User: How does this starting minibinder sit on its target, a phosphoribosyltransferase domain-containing protein?

Starting design: MEIELVNPKGVSEEDVEHIVELTKELLEKSPDDRKTMLDLIGFSDPDLDIEVYVNKKGIAYIEFR

Target: MRFRDRAEAGRELAGVLSDLRDQGVLVDPLVLALPRGGIAVAEPVARALGAPLDVLVVRKIGAPHHQEFAVGALVADDPPLFDAHSLGLLGLTEESMAPAVERERRELRRREQRYRGDRPAPDPAGRTVIVVDDGLATGATARAALRHVRRRRPAHLVLAVPVGAPDSLDLLADEADTIVCPYRPVGFSAVGQWYEDFEQLTDDEVVAALQLHRA

In silico complex, binder last:
């Protein structure tokens, strides 16, 4: 089985989430998309739920001299989230990462400004927050996002993706209160292999989707 | 260990080759160290994210998202 595109996957995901809302599980929902691809999945979800839609930008922090290794992540205004084991493998300390953190925080703020402008980030506190992406392979970005939202004390934290690797979903079981993932193929490969059309989205497409569903 | 590229369009041949070589080096490590290191692969380009997922058959999928 393959989705035609992210919009079709989003409509299927929205159907499952609407059933949960009808059961009273999704009180005061807020949809947070992991850009860029997640926005195309999240838009039908926000529409079906009548919920506000925003983005949650996650930036990976690359190690000096090995920038292909992401030893941490930045989300919103949170302190950098480092993996101590990975820092140790590369002979790094959190202090030594300060220049890389500064560079990635500038890029994170640039993206937030691009997508949200001067509007404040929505407040997760006391709400049902639904974090949405187009699929889950390793789960690293989703994990960082979920940990960020958890610290903001939502009433209920949902991870919703149309397709995901079963082993990675199992590893994330404690990071969300509910995980919605209709397709968990045993033969999982990569997110894009479960879509016929998986073109990269542009920043303009993200902005357009957000304009339709802002509070 | 087999490596599959997914959606590499728009990425320089140099960057693709670099990630492939790194993935090959990491696949030679023990299963625990290998998975930890592969989960950390992330090319920090303003417009590009990279993930490496190794399935149960040992195939490494390098996806450009």
């Amino acid at each position: 089985m393959r989705f035609r595109d992210r919009a079709e996957a989003g409509r299927e995901l929205a159907g499952v989430l609407s059933d949960l809302r009808d059961q009273g599980v999704l009180v005061d929902p807020l949809v947070l998309a992991l850009p860029r691809g997640g926005i195309a999945v999240a838009e039908p979800v926000a529409r079906a739920l009548g919920a506000p839609l925003d983005v949650l930008v996650v930036r990976k922090i690359g190690a000096p001299h090995h920038q292909e290794f992401a030893v941490g992540a930045l989300v919103a205004d949170d302190p950098p989230l480092f993996d101590a084991h990975s820092l140790g493998l590369l002979g790094l300390t959190e202090e030594s990462m300060a220049p890389a953190v500064e560079r990635e925080r500038r890029e994170l703020r640039r993206r937030e400004q691009r997508y949200r402008g001067d509007r404040p980030a929505p407040d997760p506190a006391g709400r049902t927050v639904i974090v949405v992406d187009d699929g889950l392979a390793t789960g690293a970005t989703a994990r960082a996002a979920l940990r960020h939202v958890r610290r903001r004390r939502p009433a209920h934290l949902v991870l919703a993706v149309p397709v995901g690797a079963p082993d990675s979903l199992d590893l994330l079981a404690d990071e969300a209160d509910t995980i919605v993932c209709p397709y968990r193929p045993v033969g999982f490969s990569a997110v894009g292999q479960w879509y016929e059309d998986f073109e990269q989205l542009t920043d303009d497409e993200v902005v357009a989707a957000l304009q339709l569903h802002r509070a | 260990m087999e490596i599959e590229l997914v959606n590499p369009k728009g990425v320089s041949e140099e960057d693709v080759e670099h990630i492939v070589e790194l993935t090959k080096e990491l696949l030679e490590k023990s299963p625990d160290d290998r998975k930890t290191m592969l989960d950390l692969i992330g090319f920090s380009d303003p417009d590009l994210d990279i993930e490496v997922y190794v399935n149960k058959k040992g195939i490494a999928y390098i996806e450009f998202r």

Reply: The binder's first helix rests on target Glu68 and Phe69, its second reaches target His85, and its second strand pairs with the target backbone at Ala70. Its last two strands cover the surface around target Thr138, Asp167 and Ser189 to Gly192, while binder Arg65 forms salt bridges with target Asp133 and Asp134. All structures and outcomes here are computed, with no measured affinities behind them.

User: Would a candidate with binder mutations valine 52 to serine, glutamate 63 to isoleucine and arginine 65 to histidine improve on the start?

Reply: No, it is a large predicted setback. In the starting binder, Glu63 hydrogen-bonds to the backbone of target Val191 and Gly192, Arg65 pairs with the target aspartates, and Val52 only grazes target Thr138. Losing those polar contacts may be the cost, but this candidate cannot be placed reliably, and no mutation can be blamed alone.

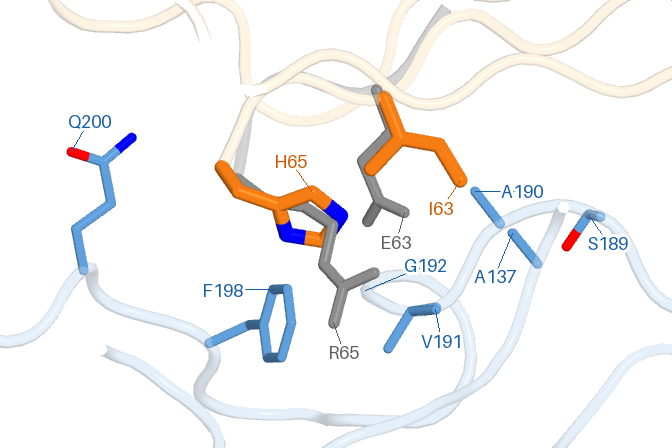
Arginine 65 to histidine and glutamate 63 to isoleucine, overlaid on the earlier pose, with old side chains gray, new ones orange, and target residues including Val191 and Gly192 blue. These views use one predicted model apiece and draw its polar contacts as dashes; some don't hold up in repeat predictions, and the text doesn't count them.

User: Would glutamate 63 to aspartate hurt the binder's grip?

Reply: Yes, it is predicted to weaken binding. The shorter side chain keeps the hydrogen bond to target Val191 but loses the one to Gly192, suggesting that reach matters. Binder Asp47 also loses its salt bridge to target Arg36.

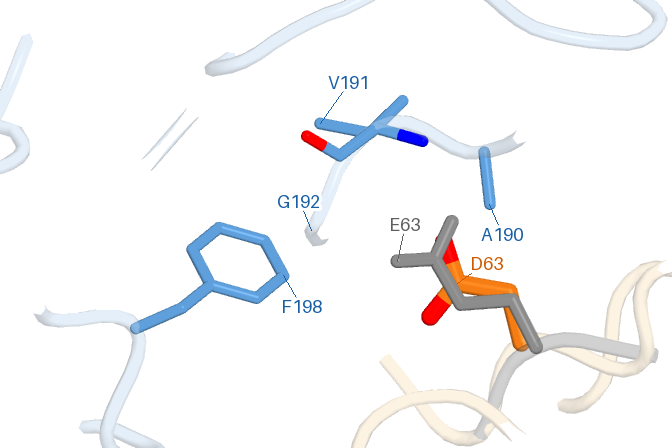
Glutamate 63 to aspartate, beside target Ala190, Val191 and Gly192.

User: Does isoleucine 19 to valine make a better binder?

Reply: No, the two are predicted to be on par. This first-helix isoleucine only brushes target Glu68, and valine makes no lasting contact, so little seems at stake. The start remains the working design.

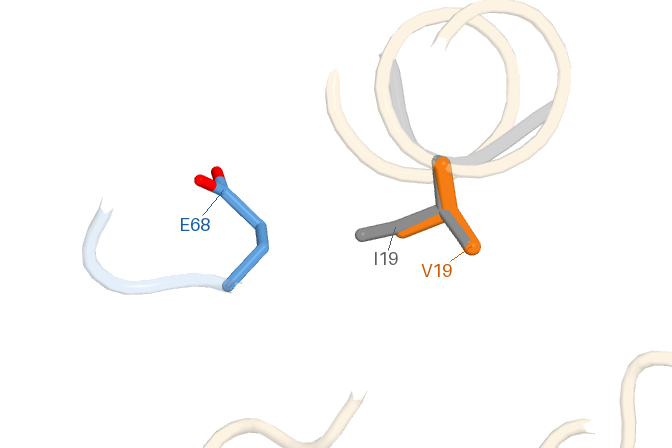
Isoleucine 19 to valine, near target Glu68.

User: Up, down or flat: how does aspartate 33 to leucine affect binding?

Reply: Up, in the prediction, making this the working design. Aspartate in the second helix hardly reaches target His85, whereas leucine settles against target Leu89, plausibly a better hydrophobic match. The binder also shifts, bringing its Met37 against target Ala137 and Thr138.

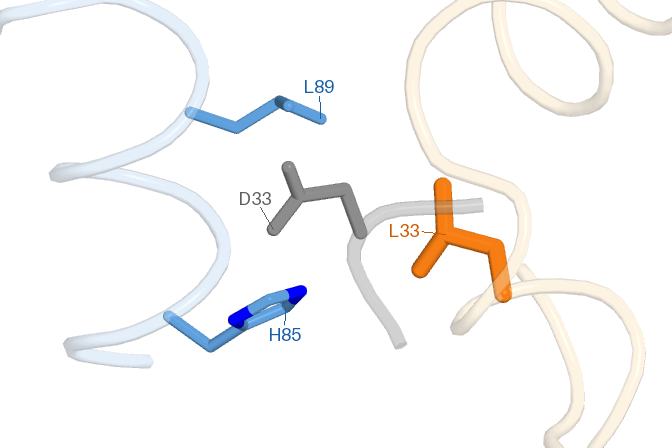
Aspartate 33 to leucine, overlaid on the new pose, with target His85 and Leu89.

User: In which direction does aspartate 39 to asparagine push binding?

Reply: Nowhere; predicted binding stays put. This second-strand residue trades a salt bridge with target Lys60 for hydrogen bonds to Lys60 and Thr138, which may compensate. Its backbone still pairs with target Ala70.

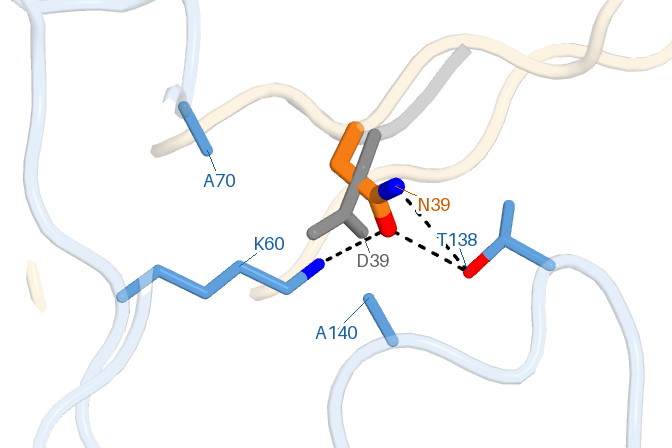
Aspartate 39 to asparagine, among target Lys60, Ala70 and Thr138.

User: Would swapping in aspartate 39 to lysine improve the working design?

Reply: Yes, it is a predicted improvement, and it is carried forward. Lysine gives up the salt bridge to target Lys60 for one to Glu104, and its backbone pairing moves from target Ala70 to Glu68. Binder Lys35 also gains a salt bridge to target Asp167. The rearrangement may outweigh the like charge of nearby target Arg59.

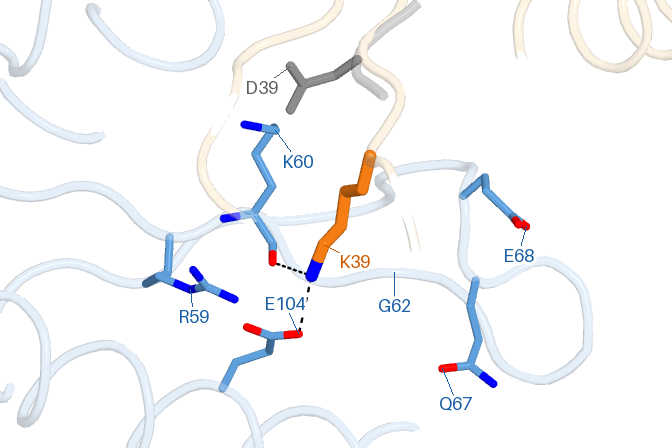
Aspartate 39 to lysine, overlaid on the new pose, with target Arg59, Lys60, Glu68 and Glu104.

User: Would glutamate 63 to aspartate hurt the grip of this working design?

Reply: Yes, predicted binding weakens sharply. Aspartate keeps the hydrogen bonds to target Val191 and Gly192 here, but no longer rests against Val191. That again suggests length matters, though the contacts hardly explain so large a drop.

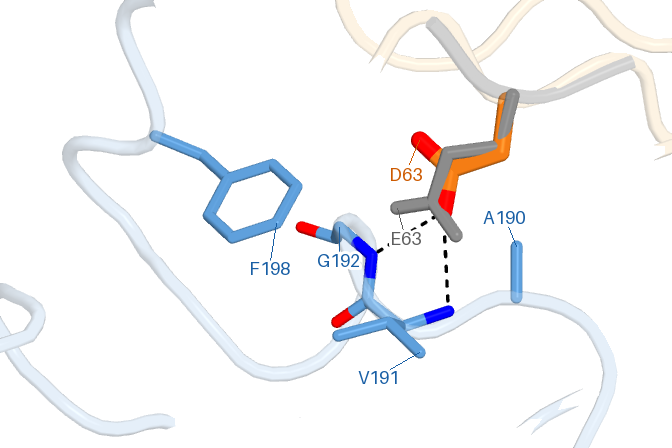
Glutamate 63 to aspartate, with target Val191, Gly192 and Phe198.

User: Is the aspartate 47 to tyrosine candidate a better binder?

Reply: No, it is predicted to be poorer. This loop aspartate now forms salt bridges with target Arg59, Arg110 and Arg111. Tyrosine merely lies against Arg111, probably leaving that positive patch without a matching charge.

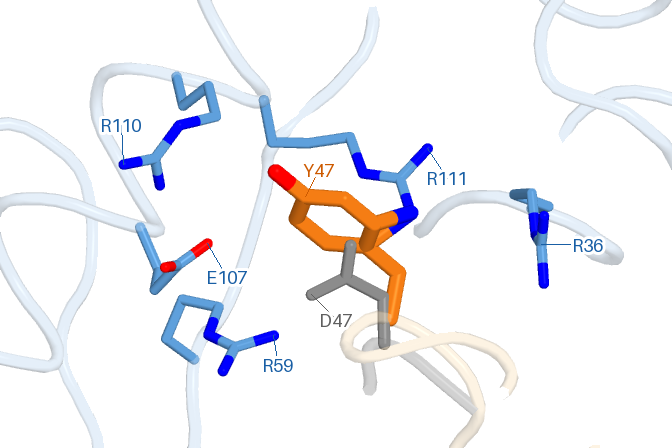
Aspartate 47 to tyrosine, near target Arg59, Arg110 and Arg111.

User: Up, down or flat for tyrosine 61 to methionine?

Reply: Far down, by prediction. Either side chain touches target Ser189 from the fourth strand, but the binder shifts and its His18 loses a hydrogen bond to target Glu68. The local contact does not explain the loss; the altered seating might.

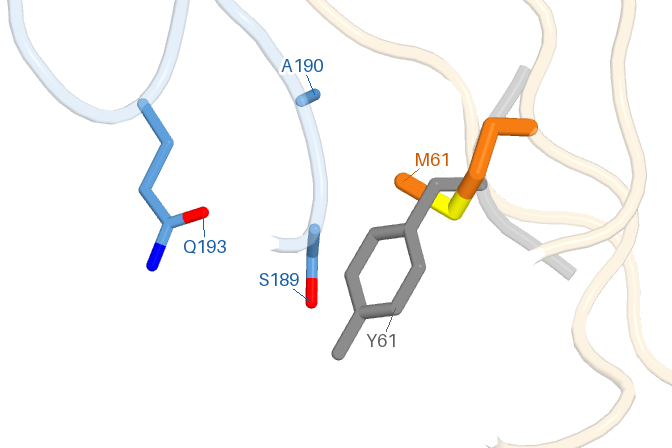
Tyrosine 61 to methionine, beside target Ser189, Ala190 and Gln193.

User: Which way do methionine 37 to glycine and phenylalanine 43 to proline push binding?

Reply: Upward in the prediction, so both loop mutations join the working design. Methionine lies against target Lys60 and pairs with the Ala70 backbone, while glycine only skims target Thr138. Proline meets target Glu68, where phenylalanine has no stable contact, and binder Ser30 gains a hydrogen bond to target His85. A flexible glycine and a rigid proline may reseat the strand between them, but their effects cannot be separated.

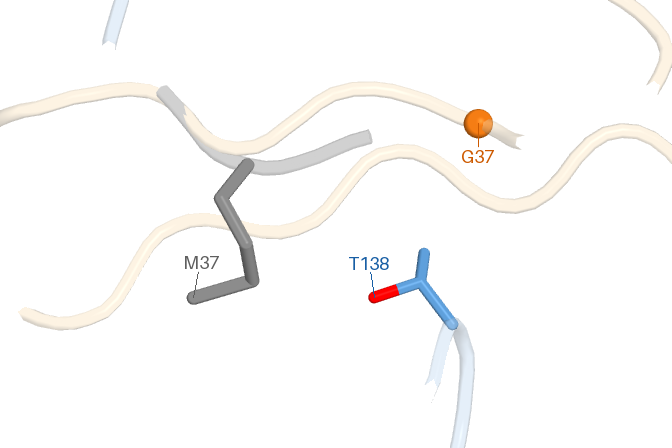
Methionine 37 to glycine, overlaid on the new pose, near target Thr138.

User: Would adopting valine 6 to threonine, aspartate 32 to asparagine and lysine 39 to tyrosine be an improvement?

Reply: No, it is a lateral change in predicted binding. Binder positions 6 and 32 still touch target Ala190 and His85, respectively. Tyrosine lacks the hydrogen bond that lysine now makes to target Thr141, but both pair with the target Ala70 backbone, which may matter more.

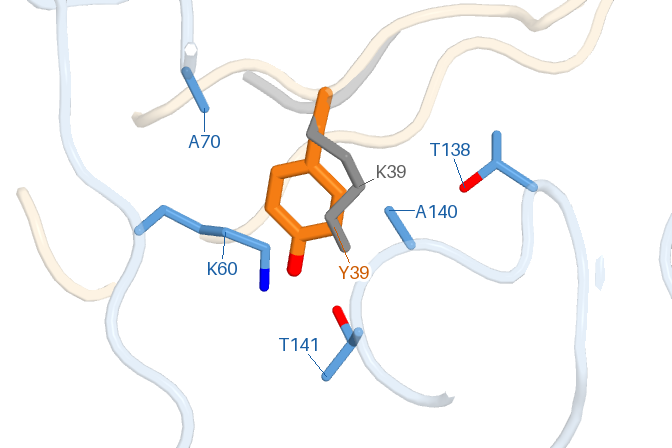
Lysine 39 to tyrosine, among target Lys60, Ala70 and Thr141.

User: Would leucine 48 to aspartate loosen the grip?

Reply: No, binding is expected to hold steady. This loop position stops touching target Gln200 but keeps its hydrogen bond to target Lys60, made through the binder's backbone and so available to either residue.

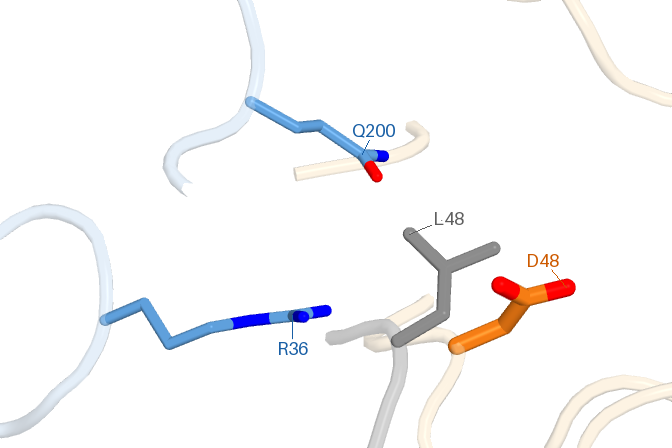
Leucine 48 to aspartate, near target Arg36 and Gln200.

User: Do aspartate 32 to glutamate, lysine 39 to aspartate and tyrosine 61 to serine together make a better binder?

Reply: Yes, this is the better binder by prediction, and it becomes the working design. Binder Asp39 replaces a like-charge encounter with target Lys60 with a salt bridge, and hydrogen-bonds to target Thr138. Binder Glu32 and Ser61 keep the contacts with target His85 and Ser189, respectively. Charge matching in the current pose is a plausible reason, but no mutation is isolated.

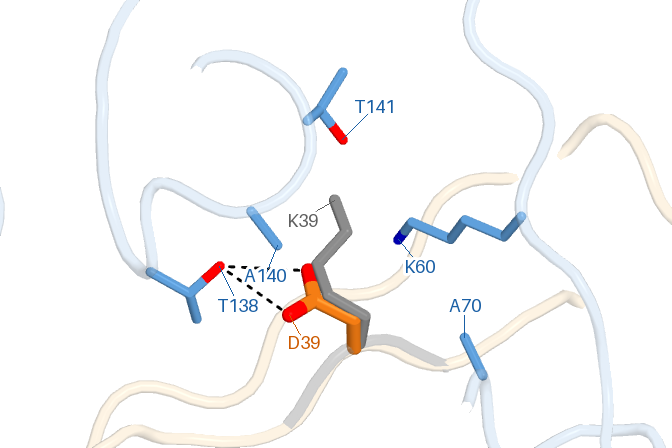
Lysine 39 to aspartate, among target Lys60, Ala70 and Thr138.

User: Up, down or flat for glycine 37 to glutamine, glutamate 51 to leucine and asparagine 55 to serine?

Reply: Steeply down, as modelled. Glutamine gains a hydrogen bond to the backbone of target Thr138, but leucine in the third strand loses glutamate's bond to that residue, and serine loses asparagine's faint contact with target Phe188 and Ser189. Binder Leu26 also leaves target Phe69. Removing a polar partner for Thr138 may contribute, though the cause is unresolved.

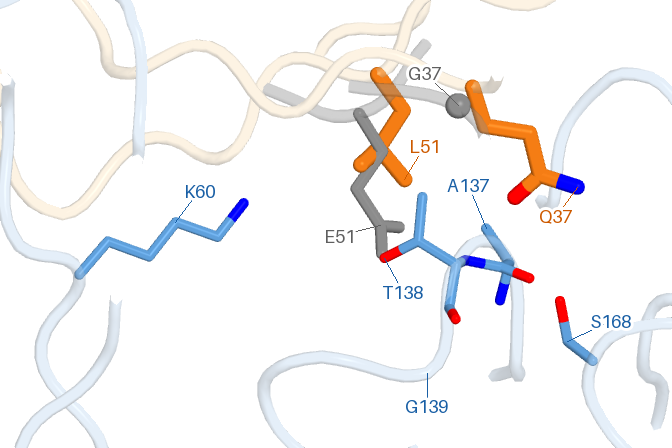
Glutamate 51 to leucine and glycine 37 to glutamine, around target Lys60, Ala137 and Thr138.

User: In which direction do proline 46 to tryptophan and glutamate 63 to valine push binding?

Reply: Downward, in the prediction. Proline only grazes target Arg59, while tryptophan bonds to it through the backbone and lies against target Gln67 and Arg103. Valine, however, cannot make glutamate's hydrogen bonds to target Val191 and Gly192, a loss that probably outweighs those gains.

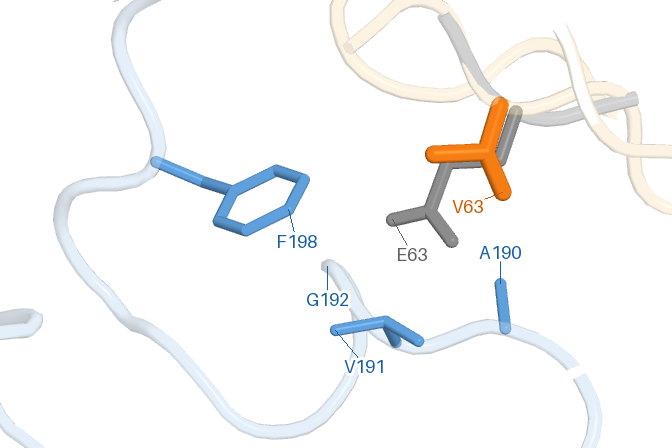
Glutamate 63 to valine, beside target Ala190, Val191 and Gly192.

User: Would swapping in histidine 18 to phenylalanine improve the working design?

Reply: No, the predicted change is lateral. Phenylalanine loses histidine's hydrogen bond to target Glu68 but still rests against it, so that bond appears dispensable.

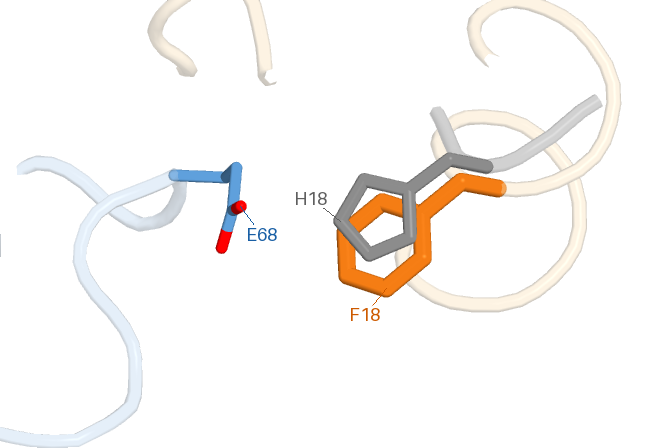
Histidine 18 to phenylalanine, next to target Glu68.

User: Would isoleucine 50 to threonine with phenylalanine 64 to leucine hurt the grip?

Reply: Yes, predicted binding is much weaker. Binder position 50 keeps its backbone hydrogen bond to target Lys60, and position 64 still just brushes target Gln200, so their contacts do not explain it. Smaller side chains on these strands might unsettle the binder's core; its Leu40 does lose a backbone hydrogen bond to target Lys60.

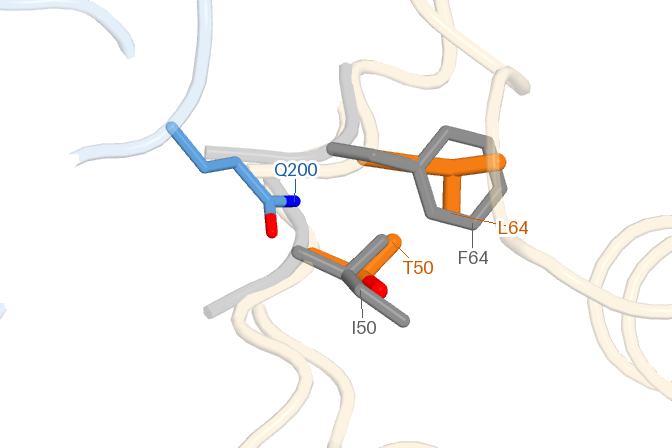
Isoleucine 50 to threonine and phenylalanine 64 to leucine, with target Gln200.

User: Is the valine 6 to leucine candidate a better binder?

Reply: No, it is predicted to be on par with the working design. Both side chains touch target Ala190 from the first strand, and leucine's extra reach to target Gln193 brings no evident benefit.

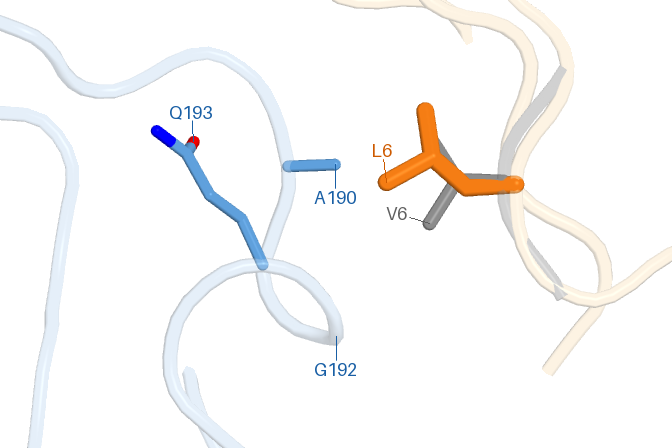
Valine 6 to leucine, near target Ala190 and Gln193.

User: Which design is best overall, and what does this target want?

Reply: The best carries aspartate 32 to glutamate, aspartate 33 to leucine, methionine 37 to glycine, phenylalanine 43 to proline and tyrosine 61 to serine, with position 39 back at aspartate. It is predicted to bind far better than the start, through a confidently modelled interface.

Final design: MEIELVNPKGVSEEDVEHIVELTKELLEKSPELRKTGLDLIGPSDPDLDIEVYVNKKGIASIEFR

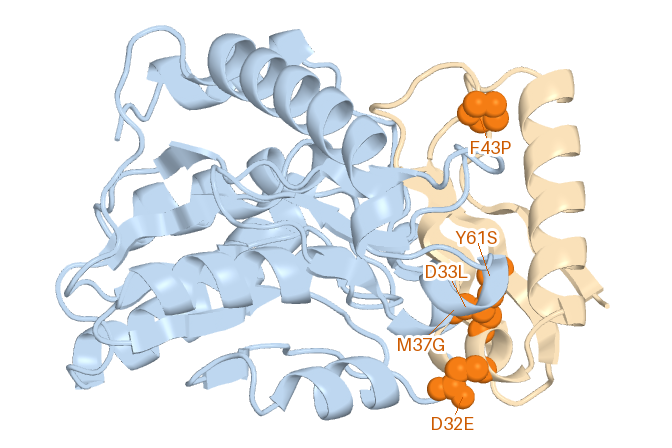
The final complex, with the target pale blue, the binder pale orange and side chains that differ from the start as orange spheres.

The predictions favor a binder whose second strand pairs with the target backbone at Glu68 and Ala70, supported by well-placed charges. The clearest preferences are glutamate at binder position 63, reaching target Val191 and Gly192, and aspartate at 47, facing the target's arginines. Binder Arg65 at target Asp133 and Asp134, and binder Glu51 at target Thr138, look worth keeping, though each changes only alongside other mutations. Binder Tyr53 bonds to target Asp167 but is never varied.

They also favor hydrophobic leucine at binder position 33, near target His85 and Leu89, and glycine 37 together with proline 43. Position 39 accepts several side chains, its preferred charge apparently depending on the pose, while 6, 18, 19 and 48 tolerate the substitutions tried. They argue against shortening Glu63 or making it hydrophobic, trading Asp47 for an uncharged aromatic, shrinking Ile50 and Phe64 together, and placing methionine at 61, where both tyrosine and serine appear in favored designs.